# Reshaping a nanobody against a carboxymuconolactone decarboxylase-like protein

The target was a carboxymuconolactone decarboxylase-like domain-containing protein from Pseudomonadota.

Target sequence: MEHNERMKRGFEVLKKMGRQDTMLNQKVLYPDVYDLSVGFLFGEIWTRPHLTLRERELITLAANIATARPNGTHSHYRSAKHIGITKEEIMEVIIHVGMYAGWPALAHAVLQYTEVLEEDAAKERSKKKTTRGSRKTK

Starting nanobody, numbered sequentially rather than by an antibody scheme: QVQLVESGGGLVQPGGSLRLSCVDSRSISPLYQQNWYRQAPGKERELVAALLKSGTAVYADSVKGRFTISRDNAKNTVYLQMRDLKPEDTAVYYCNLYDPRRDYLPPWGQGTQVTVSS

Structure prediction before any mutation:
Amino acid sequence: MEHNERMKRGFEVLKKMGRQDTMLNQKVLYPDVYDLSVGFLFGEIWTRPHLTLRERELITLAANIATARPNGTHSHYRSAKHIGITKEEIMEVIIHVGMYAGWPALAHAVLQYTEVLEEDAAKERSKKKTTRGSRKTK
Amino acid sequence: QVQLVESGGGLVQPGGSLRLSCVDSRSISPLYQQNWYRQAPGKERELVAALLKSGTAVYADSVKGRFTISRDNAKNTVYLQMRDLKPEDTAVYYCNLYDPRRDYLPPWGQGTQVTVSS
Repeated sequence: MEHNERMKRGFEVLKKMGRQDTMLNQKVLYPDVYDLSVGFLFGEIWTRPHLTLRERELITLAANIATARPNGTHSHYRSAKHIGITKEEIMEVIIHVGMYAGWPALAHAVLQYTEVLEEDAAKERSKKKTTRGSRKTK
Repeated sequence: QVQLVESGGGLVQPGGSLRLSCVDSRSISPLYQQNWYRQAPGKERELVAALLKSGTAVYADSVKGRFTISRDNAKNTVYLQMRDLKPEDTAVYYCNLYDPRRDYLPPWGQGTQVTVSS
């Protein structure tokens, strides 16, 4: 597959996952990693047949939760929400994986997911404050 | 919550200079990467410059040697000094924080318009 073609496909996957903005940092800071992430991981692996985008995201969460990754899981909690995986479904993944990976992996995943939920709550408060401040209704 | 306010944009001729400012009202920016981005009409947003926690500056290839990012801790301000401006530098410029541990960017501000035109 040509480099430009797989880069385009990878970027489209990342847009569907809501990750286009955070990948901008990688392009400048780590260009070789950016090429592999966008081109190979998201452009070739995530576009393979037989599993949907949703199924691949659930599998990725499970792998990160089971290995208690210190980094990388926050972005997947955010992209899971962006593609329509519910909070209840994410909690079921954490619980289910925890039964096989152990209680410390479960606890670690809950802490990381809580950080993402706090980010979402803060973002929603900021949007409501901006909308209310500019509209002033009564 | 962190709120960053961009300013310093304007209309300038090719070859000209501008200095953009990003003011951090909460004084928490030194805990994060402090970055400048830009978005031209119809194009994807791009990282222009990053100031790492270490103080190291990193630049996109398109602006290396022309743009300089710096911080004044006393004023809680990050600057983007732009020199030798070209029409292709025309864009809305945004500053933002990046948390690499969480791979997180706060919501975008309004930005500041830079227009390079004869």

All structures and binding effects here were computed rather than measured, so they may be mistaken.

## Round 1: R101L/Y104H

In the binder's CDR3 loop, R101 formed a salt bridge with target E115, while Y104 lay against target R78 and E119. Replacing both was expected to reduce affinity, so the starting design remained the baseline.

L101 only grazed target N71 and G72. H104 hydrogen-bonded to target R78 but left E119, and binder D103 lost its backbone hydrogen bond with R78. Giving up contact with the target's glutamates may have contributed.

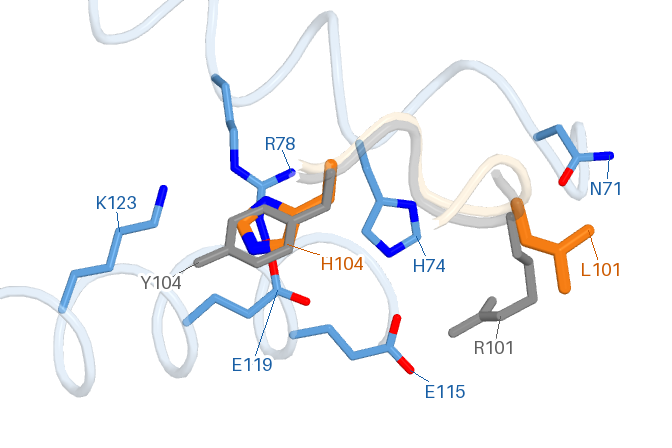
R101L/Y104H near target N71, H74, R78, E115, E119 and K123, with old side chains in gray, new ones in orange and target residues in blue. Only one of the repeated predictions is pictured each time, with dashes for its possible hydrogen bonds; the discussion ignores those that don't recur across predictions.

## Round 2: Y98S

The CDR3 tyrosine Y98 rested against target N25. Shrinking it to serine left predicted affinity about the same, and the swap was not kept.

S98 hydrogen-bonded to that same asparagine, although binder N35 stopped doing so. The new polar contact may have made up for the missing ring.

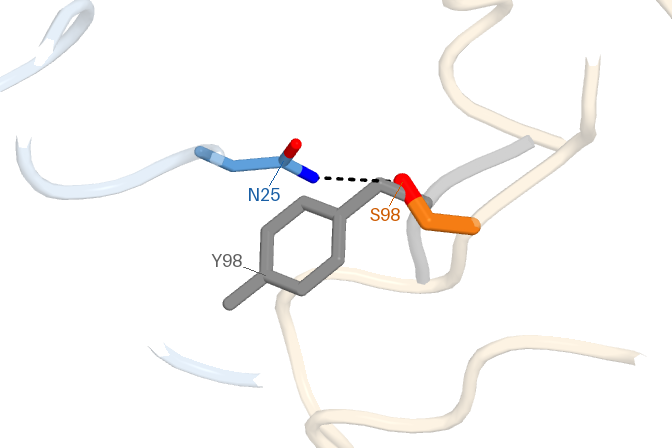
Y98S beside target N25.

## Round 3: A50W/L105Y

A50 in CDR2 just brushed target L29, and L105 in CDR3 sat against target D21 and T22. Putting aromatic rings at both positions was expected to reduce affinity, and the baseline held.

The complex could not be modelled with confidence, so no contacts explained the result. Crowding by the larger side chains was one possibility.

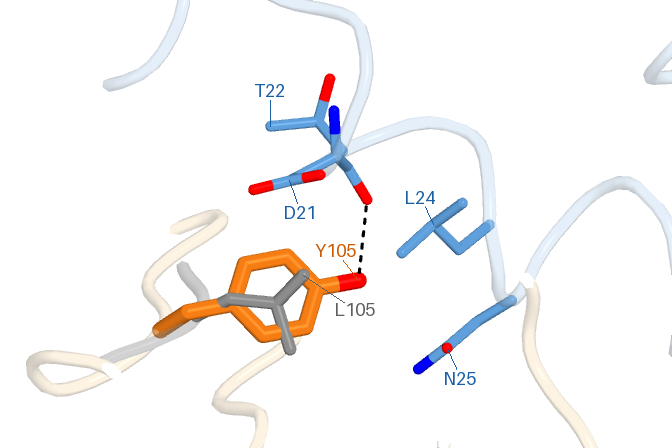
L105Y with target D21, T22, L24 and N25.

## Round 4: P106F

P106 in CDR3 had no consistent contact with the target. Phenylalanine here was expected to enhance affinity, and this design became the baseline.

F106 found no regular partner either. Elsewhere, binder L52 settled against target L29, and binder P107 left target K123. These shifts did not clearly explain the gain, though removing a rigid proline may have let the loop sit differently.

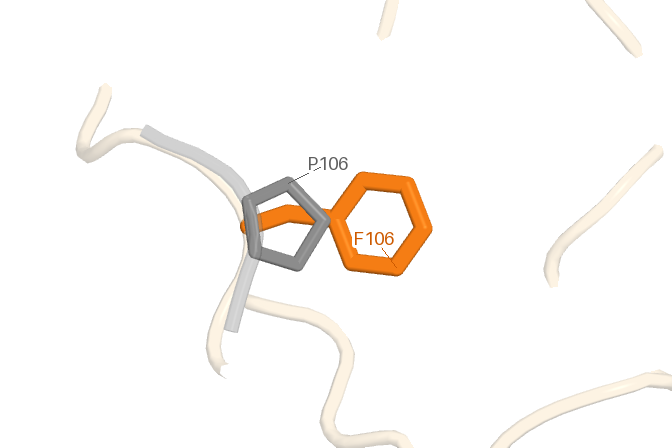
P106F, with no target residue near enough to draw.

## Round 5: V58F/D103E

V58 in CDR2 touched target V28 and L29. D103 in CDR3 had a salt bridge with target R19, contact with T22 and S75, and a backbone hydrogen bond with R78. Together the swaps were expected to enhance affinity, and both joined the baseline.

F58 leaned on target L29. E103 kept the links to R19 and R78 and hydrogen-bonded to S75. A broader nonpolar face on the leucine, glutamate's longer reach, or both may have outweighed the hydrogen bonds that binder N35 and Y37 lost with target N25.

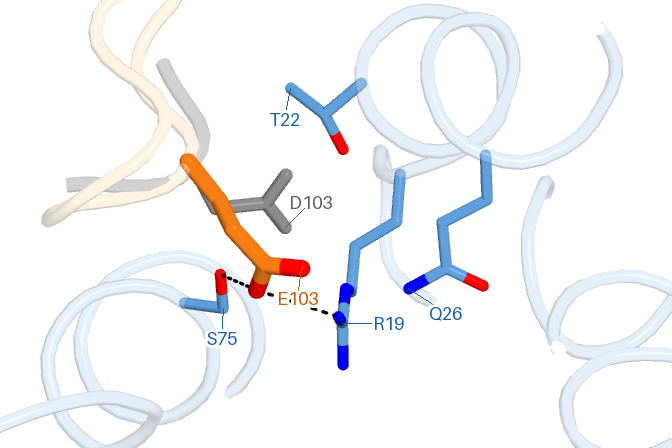
D103E among target R19, T22, Q26 and S75.

## Round 6: Y98P/E103Q

Binder Y98 lay against target N25, while E103 linked to target R19, S75 and R78. This pair of swaps was expected to reduce affinity sharply and was dropped.

P98 lost steady contact with the target. Q103 still touched S75, but the salt bridge and hydrogen bonds were gone. Glutamine has nearly the shape of glutamate without its charge, and proline restricts the backbone, so either swap could have been costly.

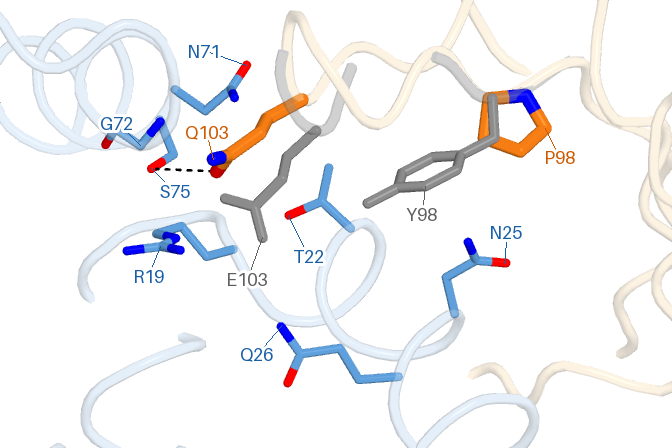
Y98P/E103Q with target R19, T22, N25, Q26, N71, G72 and S75.

## Round 7: Y104R/L105R

In CDR3, Y104 lay along target R78, E119 and K123, and L105 covered target D21 and T22. Arginines at both positions were expected to reduce affinity greatly, leaving the baseline unchanged.

R104 stayed on R78 and E119 but lost K123, and R105 traded the leucine's snug fit for a hydrogen bond to the D21 backbone. Binder R45 also lost its salt bridge with target D21. Poorer packing and added positive charge near the target's basic residues were plausible causes.

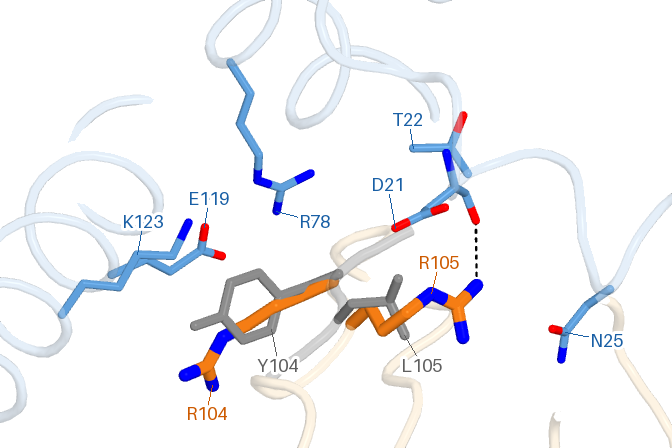
Y104R/L105R near target D21, T22, N25, R78, E119 and K123.

## Round 8: N35Y/R102T

N35 in CDR1 skimmed target N25. R102 in CDR3 rested on target H74, shared a backbone hydrogen bond with R78 and formed a salt bridge with E119. The expected effect was reduced affinity, so neither swap stayed.

Y35 pressed against N25, while binder Q33 lost its hydrogen bond there. T102 held on to H74 and R78 but, being short and neutral, could not pair with E119. That loss may have mattered, as may the loosened framework contact with target L24.

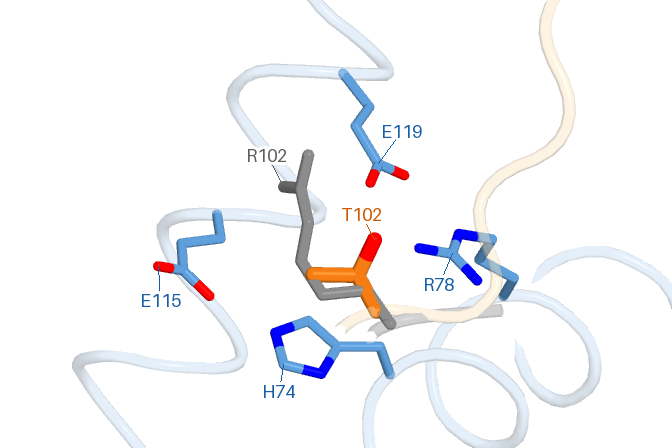
R102T with target H74, R78, E115 and E119.

## Round 9: Q33D/Y104F

Q33 in CDR1 hydrogen-bonded to target N25, and binder Y104 lay along target R78, E119 and K123. The swaps were expected to reduce affinity and were set aside.

F104 kept the tyrosine's partners, whereas the shorter, charged D33 no longer engaged the target. The missing bond to N25 offered a likely reason, although a role for the tyrosine hydroxyl could not be excluded.

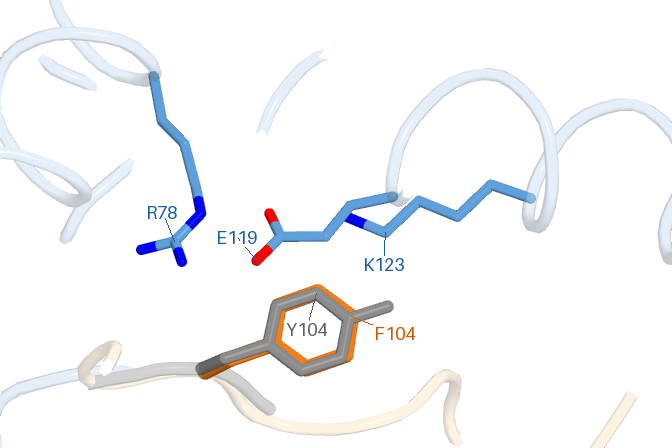
Y104F beside target R78, E119 and K123.

## Round 10: Y98P

Here proline alone replaced binder Y98, the ring lying against target N25. A large reduction in affinity was expected, and the baseline stood.

P98 again made no lasting contact, and binder E103 lost its backbone hydrogen bond with target R78. This swap was thus enough for a steep predicted loss without E103Q. Since serine had been tolerated while still reaching N25, the likely trouble was losing that contact, perhaps along with a distorted loop.

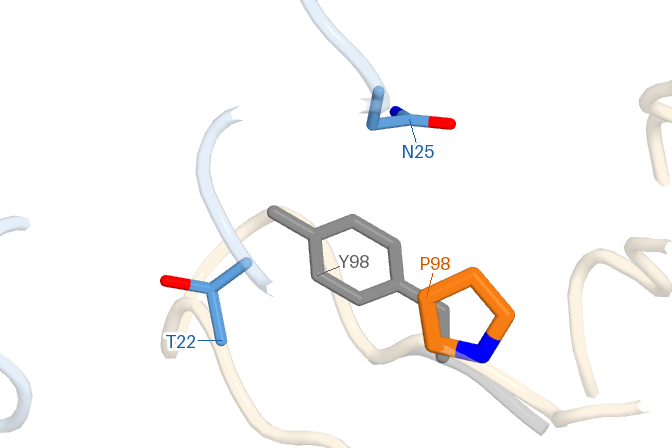
Y98P next to target T22 and N25.

## Round 11: L52K

L52 in CDR2 made only glancing contact with target L29. Lysine in its place was expected to reduce affinity, so leucine stayed.

K52 had no stable partner on the target, and binder N35 and Y37 regained hydrogen bonds to target N25 without rescuing the design. A charged side chain probably suited the edge of this nonpolar patch poorly.

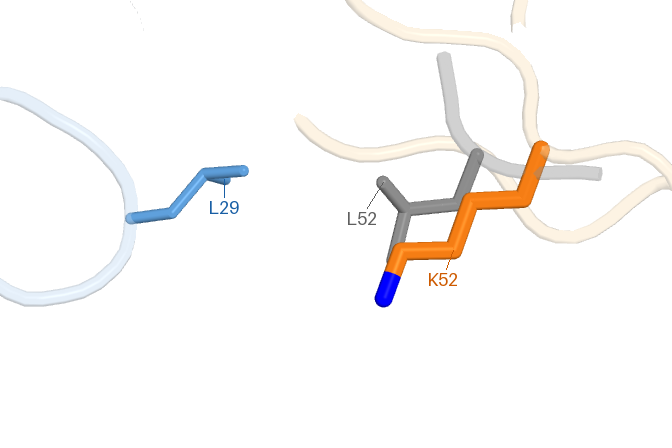
L52K near target L29.

## Round 12: A50D/Y98S

Binder A50 sat at the fringe of target L29, and Y98 rested on target N25. Changing them together was expected to reduce affinity substantially, and the pair was discarded.

D50 hardly reached N25 and L29. Unlike in round 2, S98 made no steady contact, and binder Q33 also let go of N25. Carboxylates are costly to strip of water, so placing one beside a leucine may have compounded the weakened hold on N25.

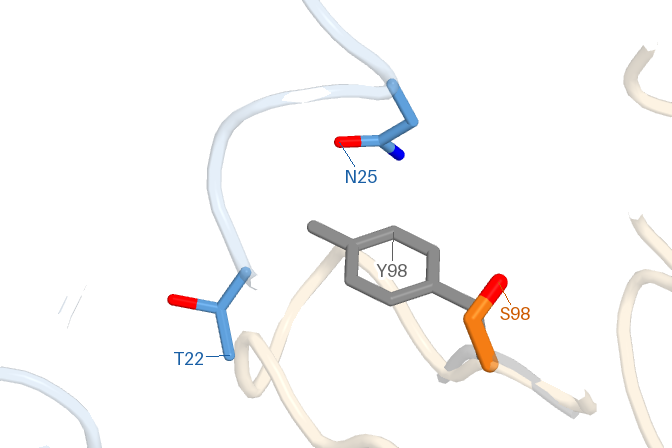
Y98S with target T22 and N25.

## Round 13: L52A/R101E

Both binder residues made light contact, L52 with target L29 and R101 with target P70, N71, H74 and E115. The swaps were expected to reduce affinity and were not carried forward.

A52 grazed target V28, and E101 grazed N71. Binder R45, L47 and F58 lost their respective contacts with target L24, V28 and L29. Thinner hydrophobic contact could have been responsible, as could a negative charge near E115.

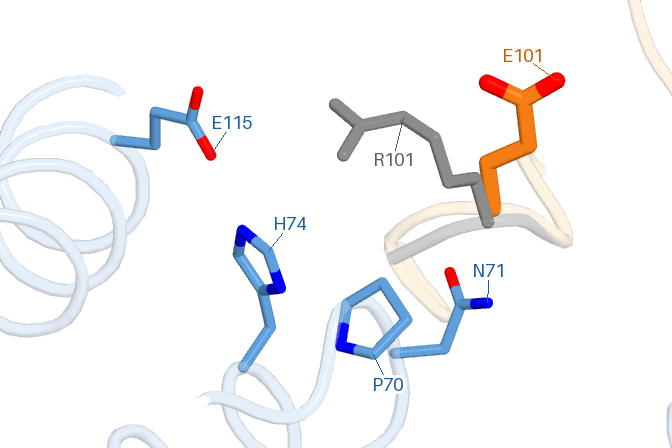
R101E near target P70, N71, H74 and E115.

## Round 14: Q33Y/N35V

These CDR1 amides both faced target N25, with Q33 hydrogen-bonding to it and N35 just within reach. Replacing them was expected to reduce affinity, and the baseline kept both.

Y33 turned to target L29, V35 remained marginal, and binder R45 came away from target L24. As in round 9, lower predicted affinity accompanied the loss of Q33, suggesting that its bond to N25 was useful.

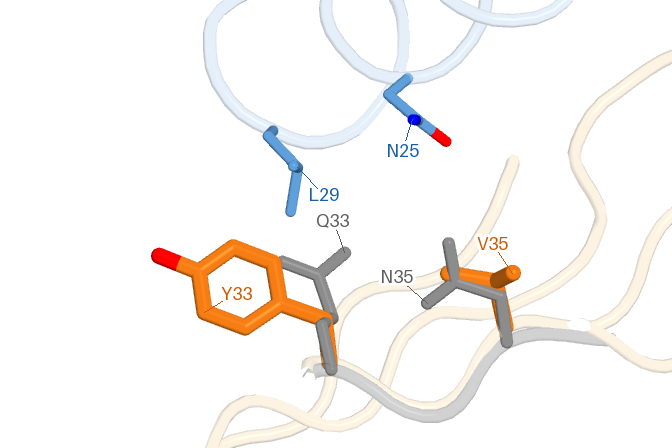
Q33Y/N35V with target N25 and L29.

## Round 15: S54D/E103D

S54 in CDR2 had no regular target partner, while binder E103 engaged target R19, S75 and R78. Aspartate at both positions was expected to leave affinity essentially unchanged, so the baseline remained.

D54 stayed out of the interface. D103 kept the R19 salt bridge and the backbone bond with R78, touching S75 without a hydrogen bond. Charge may therefore have mattered more than length at position 103.

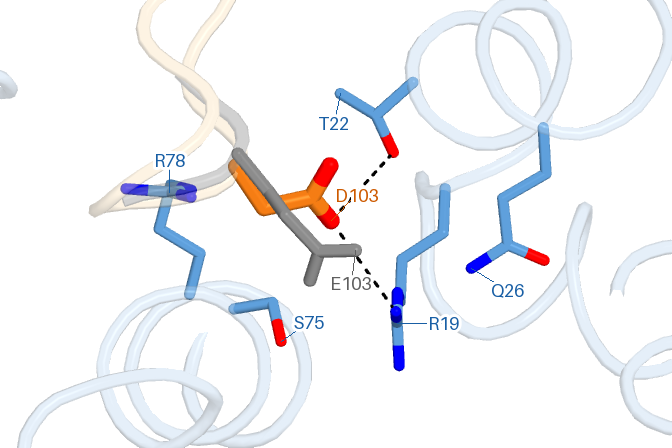
E103D among target R19, T22, Q26, S75 and R78.

## Round 16: A50V/Y98F

Binder A50 scarcely reached target L29, and Y98 lay against target N25. The combination was expected to enhance affinity and became the new baseline.

V50 nestled against target V28 and L29, while F98 kept N25 and added T22. Valine plausibly filled a small nonpolar gap, at a position where tryptophan and aspartate had each been part of an unfavorable pair. The benefit could not be assigned to either swap alone.

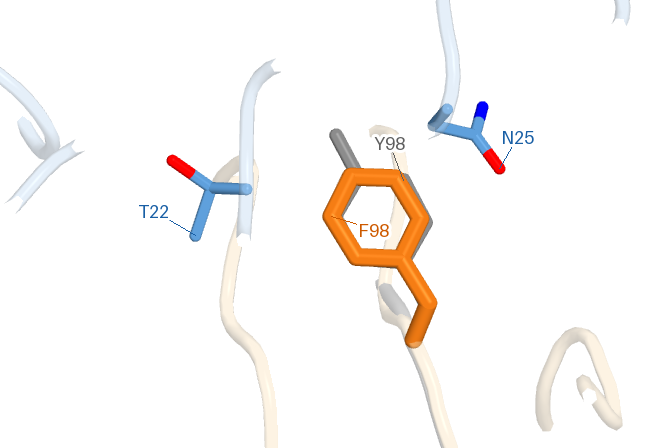
Y98F beside target T22 and N25.

## Round 17: P30S/S54D

Neither P30 in CDR1 nor S54 in CDR2 consistently touched the target. Swapping them had no appreciable effect on predicted affinity, and the baseline was retained.

S30 and D54 also stayed clear of the target, which probably explained why they made so little difference.

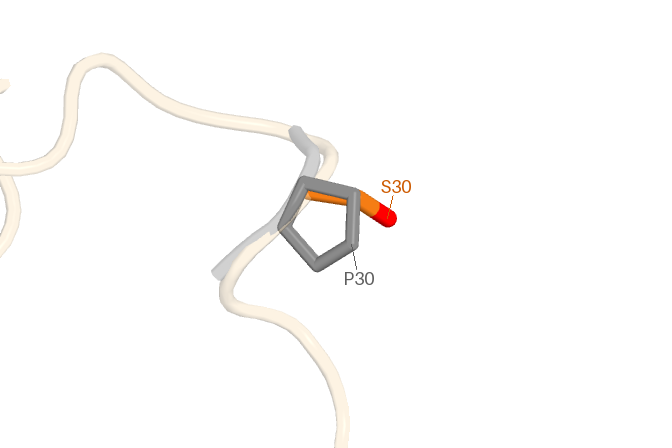
P30S, with no target residue close enough to show.

## What the predictions favored

The best design came from round 16 and carried A50V/V58F/Y98F/D103E/P106F. Together, these swaps were expected to enhance affinity greatly over the start, and the interface was modelled with confidence.

Final nanobody: QVQLVESGGGLVQPGGSLRLSCVDSRSISPLYQQNWYRQAPGKERELVAVLLKSGTAFYADSVKGRFTISRDNAKNTVYLQMRDLKPEDTAVYYCNLFDPRREYLFPWGQGTQVTVSS

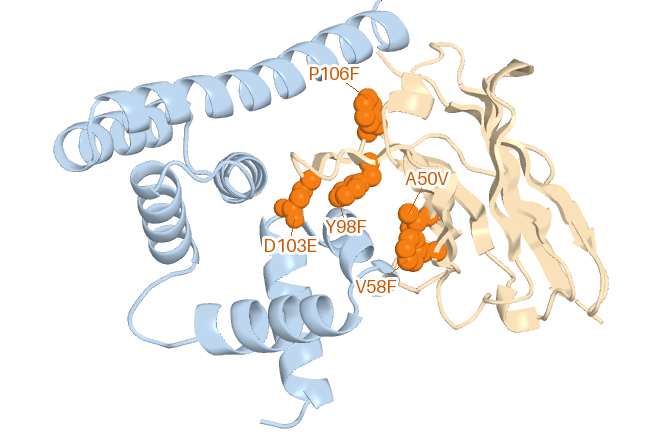
The final complex, with the target in pale blue, the binder in pale orange and the side chains changed from the start as orange spheres.

Over the target's L24, V28 and L29 patch, the predictions favored a hydrophobic cover: binder Y37 and L47 from the framework, V50 and F58 from CDR2, and L52 at the rim. Around target T22 and N25, they favored phenylalanine at binder position 98, leucine at 105 and a hydrogen-bonding glutamine at 33. Phenylalanine was also preferred to proline at 106, apparently for indirect reasons.

The target's charged residues were best met by opposite charges. An acidic side chain at binder position 103 paired with target R19, and arginines at 101 and 102 paired with target E115 and E119, while Y104 lay along target R78, E119 and K123. Framework E44 and R45 formed salt bridges with target K15 and D21, though neither was varied.

The clearest things to avoid, each tested alone, were proline at binder position 98 and lysine at 52. Paired swaps also cautioned against charge or great bulk at 50, arginines at 104 and 105, and removing Q33, R101 or R102. Overall, the predictions favored a binder that kept its salt bridges and its hold on target N25 while fitting nonpolar side chains closely around target V28 and L29.